# Swapping nanobody residues against a DUF1652 protein

Target, a DUF1652 domain-containing protein from an unclassified Pseudomonas: MFLSALELRNIIESSFLPKRCQCTLSPDLSMTVKVYSDRETDHLDLFVTGIDAQRLNGCREIKELLVGLRSDLEHHVIEHPYSSKSKAH

Starting binder, a 116-residue nanobody: QVQLVESGGGLVQPGGRLRLSCAASGFTFSIYLMQWYRQSPGTERELVAAILYKIGFTDYGDSVKGRFTISRDNAKTTVYLEMNSLKPEDTATYYCSAIERATEYWGRGTQVTVSS

Predicted structure:
Amino acid sequence: MFLSALELRNIIESSFLPKRCQCTLSPDLSMTVKVYSDRETDHLDLFVTGIDAQRLNGCREIKELLVGLRSDLEHHVIEHPYSSKSKAH
Amino acid sequence: QVQLVESGGGLVQPGGRLRLSCAASGFTFSIYLMQWYRQSPGTERELVAAILYKIGFTDYGDSVKGRFTISRDNAKTTVYLEMNSLKPEDTATYYCSAIERATEYWGRGTQVTVSS
Repeated sequence: MFLSALELRNIIESSFLPKRCQCTLSPDLSMTVKVYSDRETDHLDLFVTGIDAQRLNGCREIKELLVGLRSDLEHHVIEHPYSSKSKAH
Repeated sequence: QVQLVESGGGLVQPGGRLRLSCAASGFTFSIYLMQWYRQSPGTERELVAAILYKIGFTDYGDSVKGRFTISRDNAKTTVYLEMNSLKPEDTATYYCSAIERATEYWGRGTQVTVSS
């Protein structure tokens, strides 16, 4: 993984401000992203699991992750396992 | 609203150099990724260079590696593209892109023409 875990988490968590975002990285480099509701304590607006942090090895991959997560948030796709490729590019 | 302004394009001879600039303004949150794309008539836009603005990590298209350098201004949300050893095939409209909160914003582009 060419970004540190701290750098990657900072990028992802800051991308959802002002919403609270918690990004966690397991020892097997599987990443989970939670974005919390700004209206209701402890409710999630987004919960995505199974993100392979080792595949986040360039600017394109990070952009694709964040754009996809934002799209899911905006389209109210609250909870799902991650797919690095929604269909077409 | 976010605005991107490119500058520095022009006409240059083969083997020459140019420096493009892209200044971002009007953002409410941090911009984390800035990019240069280019497009020639009849082709798709192609990635030229990208920078993860906060940490300085860079990435390049294969056709420009070793000749082009993307950099940032530590004091402003501005990126530069230093273009060396220019070739006629580098002739294109160069577009700046910035990502704020996973939304991609584009400038209007600046023309670079490499010709004798």

Residues are numbered sequentially along each chain, with no antibody numbering scheme. All structures here are computed models, and all outcomes are predictions drawn from them rather than measurements.

The site spans helices and loops. Initially, the binder's CDR1 loop meets target I11, L17, P18, C59, K63 and L66. CDR2 covers target F2, L3, E7 and C59, while CDR3 lies against target K63, L66 and R70. Each candidate is made from the running best and compared with it.

## Y32F

Would you expect Y32F to destabilise the complex?

Prediction: No, stability likely stays about the same.

In CDR1, Y32 rests against target I11 and L66. Phenylalanine, which lacks the hydroxyl, keeps both and adds target I62, while binder D59 loses touch with target C59. The hydroxyl appears dispensable. The starting design remains the running best.

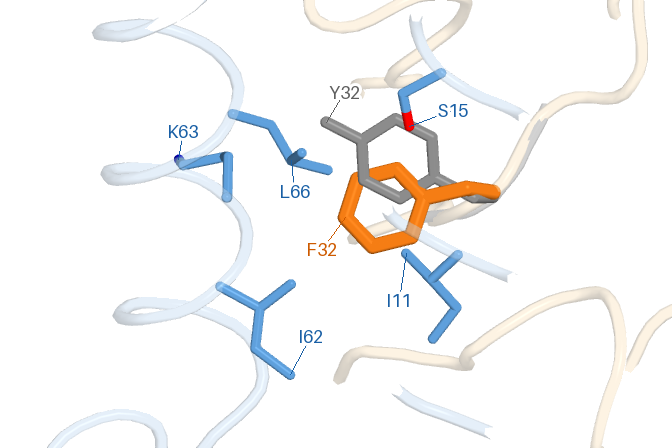
Y32F near target I11, I62 and L66, with the old side chain gray, the new one orange and target residues blue. Only one of the repeated predictions is pictured each time, with dashes for its possible hydrogen bonds; the text counts only contacts that most of the models share.

## I55V + T103W

How does predicted affinity change with I55V + T103W?

Prediction: It rises sharply.

In CDR3, T103 has no steady partner, whereas tryptophan lies against target R70 and E74. Its broad ring plausibly covers the carbon stretches of these charged side chains. In CDR2, the smaller V55 keeps target E7 but loses L3, and binder L52 leaves target C59. The contacts point to W103, though this pair cannot separate the effects. Both swaps carry forward.

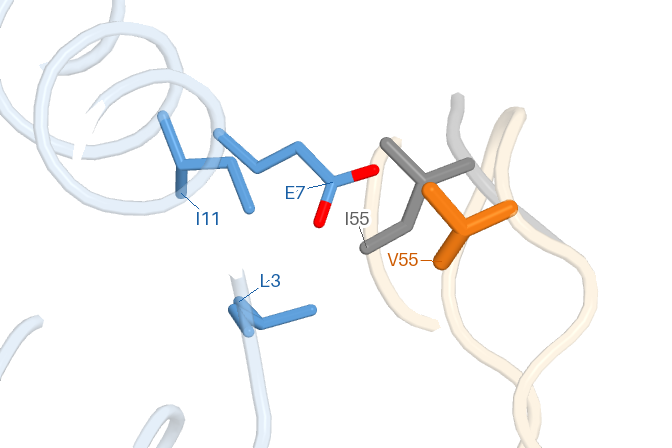
I55V beside target L3, E7 and I11.

## W103I

Would W103I hurt how this binder sticks to the target?

Prediction: Yes, it is expected to hurt.

Isoleucine only grazes target R70 and no longer reaches E74. This single swap suggests that hydrophobicity alone is insufficient here, and that tryptophan's reach and flat face matter. W103 stays.

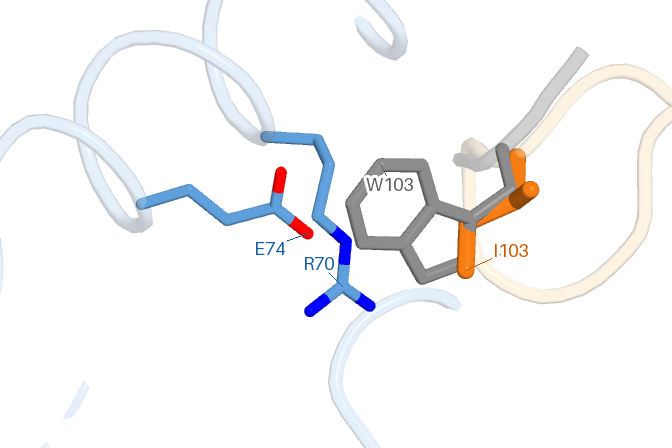
W103I beside target R70 and E74.

## L33E

How does L33E compare with the running best in affinity?

Prediction: It is computed to fall far short.

L33 in CDR1 sits against target C59 and K63. With glutamate, the binder has no reliable modelled placement. Although a lysine is nearby, burying a charge where leucine fits may cost more than a salt bridge could repay. L33 stays.

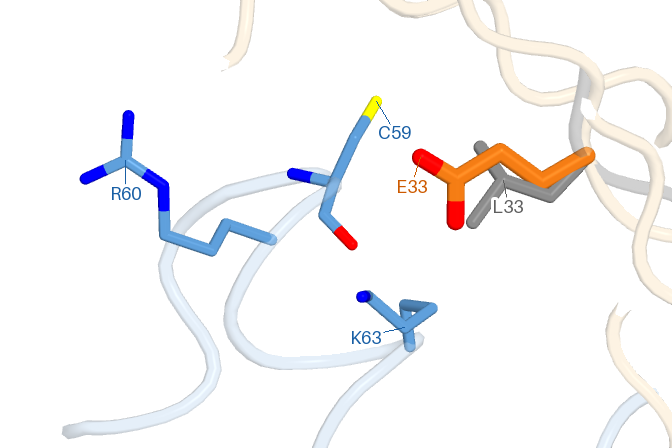
L33E laid onto the earlier design's pose, near target C59, R60 and K63.

## F57E + W103T

Is F57E + W103T worth pursuing for binding?

Prediction: No, modelled binding is much weaker.

This removes two aromatic contacts: F57 in CDR2 with target F2, and W103 with target R70 and E74. The candidate's position is too uncertain to assign new contacts. Losing both rings probably strips away useful packing, in unknown shares. Neither swap is kept.

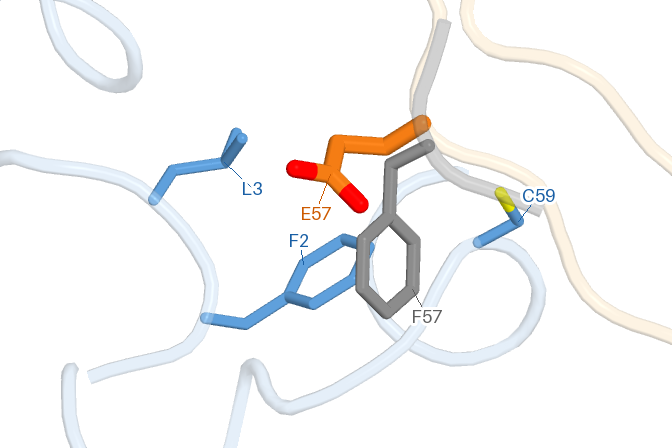
F57E beside target F2, L3 and C59.

## D59Q

Would you expect D59Q to destabilise the complex?

Prediction: Yes, it is likely to be greatly destabilised.

Binder D59 in CDR2 touches target C59. Glutamine is longer and neutral, and no dependable pose emerges. Aspartate's length or charge may suit this spot, but the contact alone does not explain so large a loss. D59 stays.

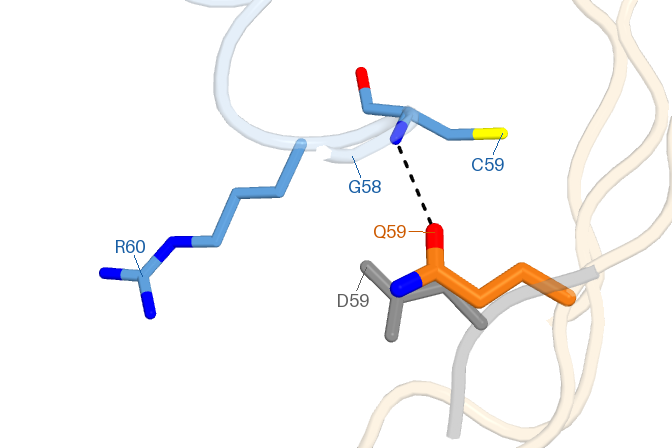
Binder D59Q beside target G58, C59 and R60.

## Y32F + W103V

What happens to predicted affinity with Y32F + W103V?

Prediction: It falls.

Y32 touches only target I11 in the running best, and F32 adds I62, K63 and L66. V103, however, loses target E74 and scarcely reaches R70. Elsewhere, binder L52 regains target C59 and binder V55 loses target E7. Given the earlier single swaps, removing tryptophan is the likelier cause. Neither swap is kept.

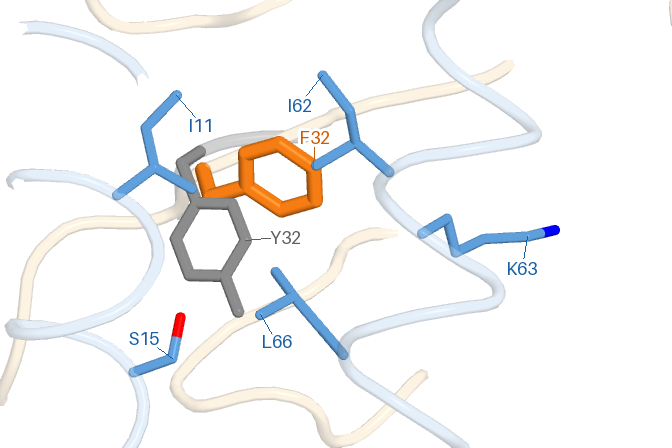
Y32F among target I11, I62, K63 and L66.

## L33Q + V55T

Would L33Q + V55T weaken the binder's hold?

Prediction: Yes, a severe weakening is expected.

Both swaps put polar groups on nonpolar side chains: L33 meets target C59 and K63, and V55 meets target E7. The candidate cannot be placed with confidence. As with L33E, polarity at 33 may be costly, though V55T could contribute. Both are dropped.

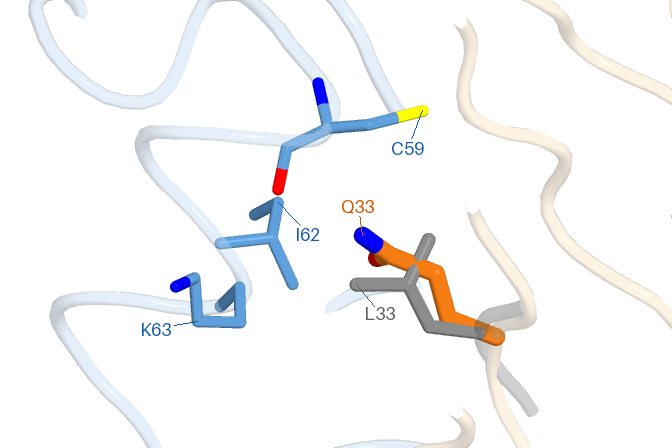
L33Q laid onto the earlier design's pose, near target C59, I62 and K63.

## I99F + R101D

How does the affinity of I99F + R101D compare with the running best?

Prediction: Its modelled affinity lags far behind.

In CDR3, I99 lies against target K63. Binder R101 touches target S15, hydrogen-bonds to the L17 backbone and uses its own backbone to bond with R70. The candidate has no trustworthy pose. Crowding by the ring and the charge reversal are both possible causes, and neither swap is kept.

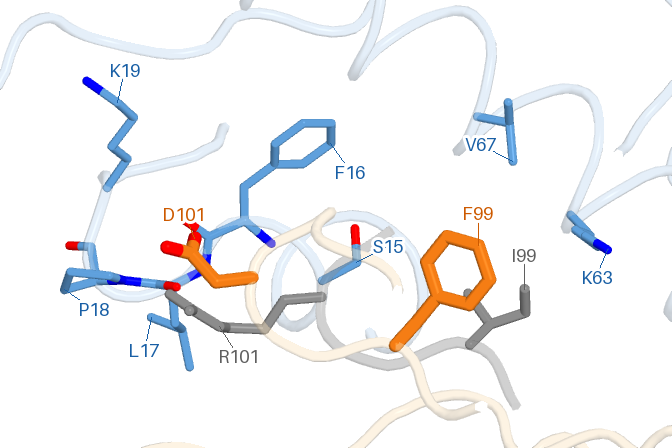
R101D and I99F near target S15, F16, L17, K63 and V67.

## Y32K

Is Y32K worth pursuing for binding?

Prediction: Yes, it is expected to bind much better.

Lysine preserves tyrosine's contact with target I11 and adds packing and a hydrogen bond with S14. Its flexible carbon chain and polar tip seem to suit this pairing of nonpolar and polar neighbours. Binder F29 also gains target L17, binder F57 gains target C59, and binder V55 shifts from target E7 to L3. Y32K carries forward.

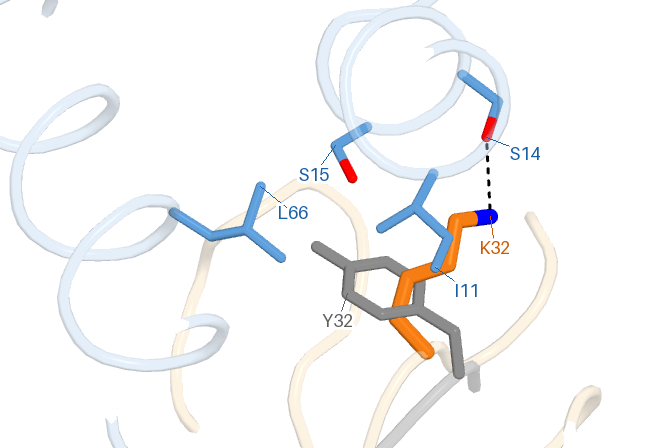
Y32K beside target I11, S14, S15 and L66.

## F29Y + L52G

Would you expect F29Y + L52G to destabilise the complex?

Prediction: Yes, a large loss of stability is likely.

F29 in CDR1 touches target L17, and L52 in CDR2 nestles against target F2 and L3. No convincing arrangement emerges after the swaps. Glycine may leave a hydrophobic gap and loosen the loop, but the added hydroxyl at 29 could also matter. Both are dropped.

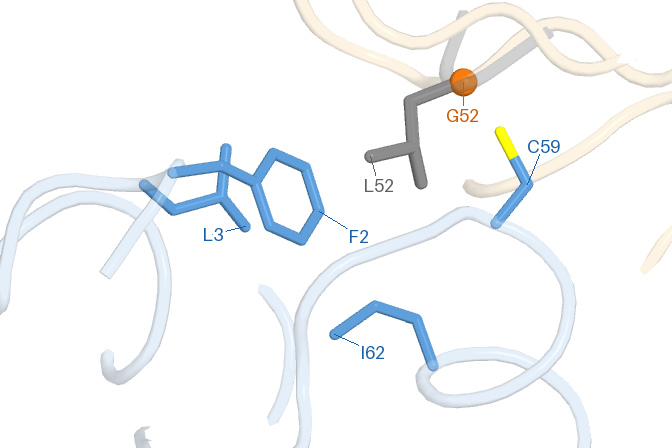
L52G laid onto the earlier design's pose, near target F2, L3, C59 and I62.

## L33M + A50P

How does predicted affinity respond to L33M + A50P?

Prediction: It drops.

M33 keeps leucine's contacts with target C59 and K63 and adds I62. In CDR2, P50 touches target C59 as alanine does. However, binder D59 loses its packing and hydrogen bond with target C59, and binder V55 loses target L3. Either swap might displace CDR2 enough to outweigh the added contact. Neither is kept.

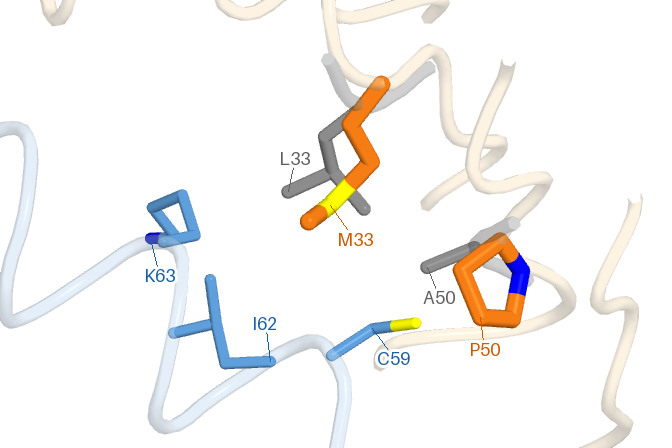
L33M and A50P beside target C59, I62 and K63.

## T58W + R101W

Would T58W + R101W hurt binding?

Prediction: Yes, it is expected to hurt badly.

T58 in CDR2 only brushes target C59, while the backbone of binder R101 hydrogen-bonds to target R70. With two tryptophans, the binder's placement becomes uncertain. One or both rings may be too bulky. The running best is unchanged.

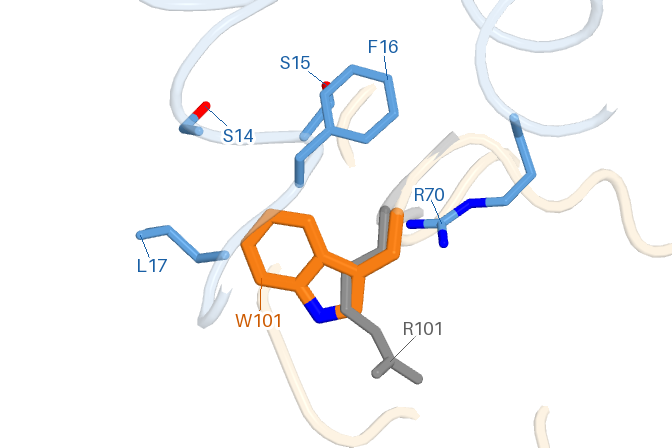
R101W near target S15, F16, L17 and R70.

## K54S + R101N

How does K54S + R101N compare with the running best in affinity?

Prediction: It comes out ahead in computed affinity.

N101 retains the backbone hydrogen bond to target R70, rests against F16 and bonds to the backbones of F16 and L17. A short amide seems well matched to this target loop. In CDR2, K54 has no steady contact, and S54 only skims target I11. Binder L52 gains target I11, and binder V55 moves from target L3 to E7. Neither swap is tested alone, and both carry forward.

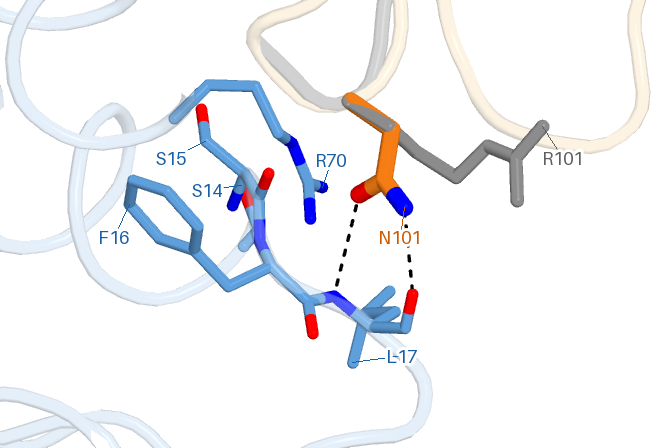
R101N near target S15, F16, L17 and R70.

## L33P

Is L33P worth pursuing for binding?

Prediction: No, its expected binding is far worse.

Leucine's fit against target C59 and K63 gives way to an unresolved pose. Proline has less reach, lacks a backbone NH and restricts the chain, so it may disturb both packing and CDR1 shape. L33 stays.

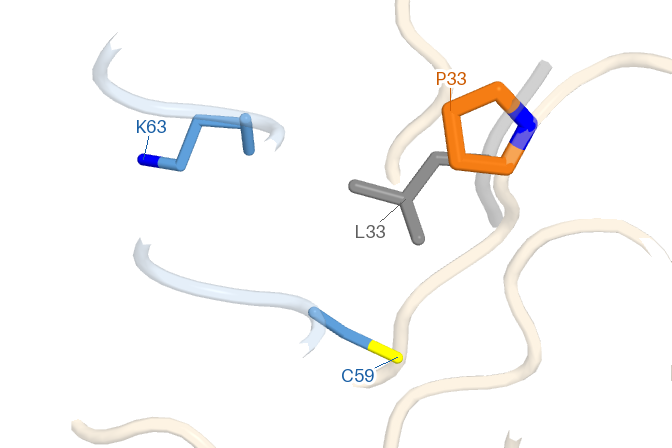
L33P laid onto the earlier design's pose, near target C59 and K63.

## L33Y + D59I

Would you expect L33Y + D59I to destabilise the complex?

Prediction: Yes, it is likely much less stable.

Binder L33 and D59 both touch target C59, and D59 hydrogen-bonds to its backbone. The new contacts cannot be read reliably. Tyrosine may crowd the space beside target K63, while isoleucine's side chain cannot form hydrogen bonds. Both swaps are dropped.

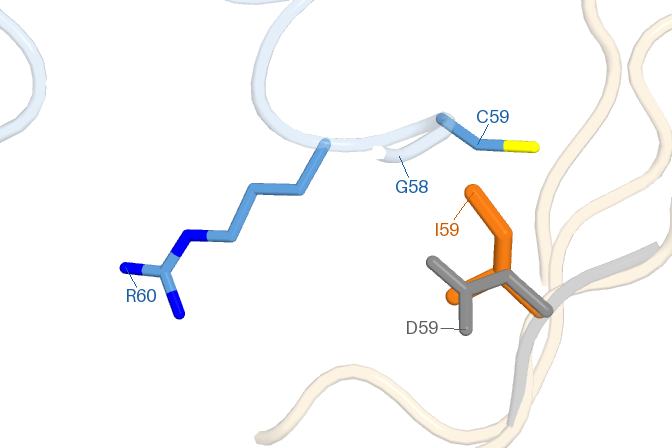
Binder D59I laid onto the earlier design's pose, near target G58, C59 and R60.

## K32Y

What does K32Y do to predicted affinity?

Prediction: It falls steeply.

Restoring tyrosine keeps target I11 and adds L66, but loses lysine's packing and hydrogen bonds with the side chain and backbone of target S14. Binder F29, L52 and N101 gain contacts with target P18, C59 and R70 respectively, without compensating. This reversal supports the inference that engaging target S14 matters. K32 stays.

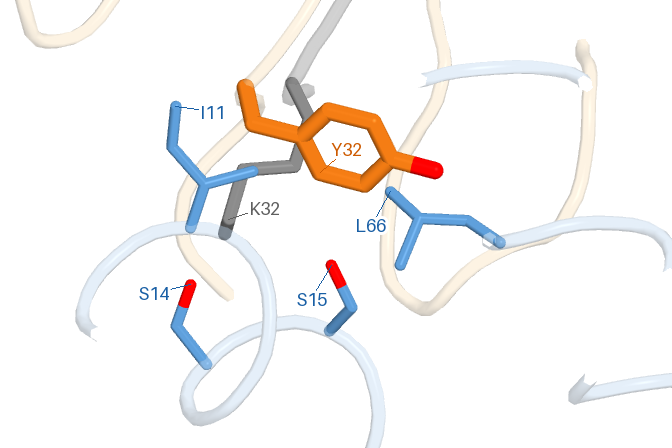
K32Y beside target I11, S14, S15 and L66.

## The resulting design

The overall best carries Y32K + K54S + I55V + R101N + T103W. It is predicted to bind far better than the start, with a confidently modelled interface.

Its sequence: QVQLVESGGGLVQPGGRLRLSCAASGFTFSIKLMQWYRQSPGTERELVAAILYSVGFTDYGDSVKGRFTISRDNAKTTVYLEMNSLKPEDTATYYCSAIENAWEYWGRGTQVTVSS

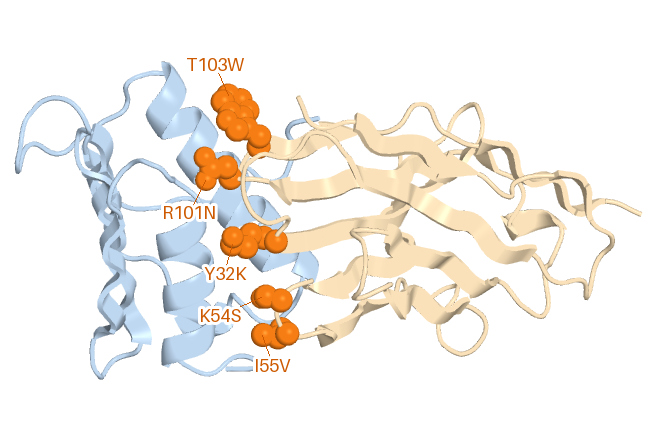
The whole final complex, with the target pale blue, the binder pale orange and side chains that differ from the start as orange spheres.

## What this target wants from a binder

The predictions most clearly favour lysine at binder position 32, spanning target I11 and S14, and tryptophan at 103, covering target R70 and E74. Single swaps also support leucine at 33, against target C59 and K63, and aspartate at 59, beside the target C59 backbone.

Paired swaps give less direct support for a small amide at 101, facing the backbones of target F16 and L17, and for hydrophobic L52 and F57 around target F2. Binder Y37 and E104 hold target K63 through a hydrogen bond and a salt bridge respectively, though neither is varied.

The predictions disfavour glutamate or proline at 33, glutamine at 59, a return to tyrosine at 32 and smaller side chains at 103. Other replacements at 33, glycine at 52, glutamate at 57, and aspartate or tryptophan at 101 also fare poorly, though only tested in pairs. Extra contacts alone do not ensure better predicted binding, especially when they come at the expense of W103's packing or the hydrogen bonds to target S14 and C59.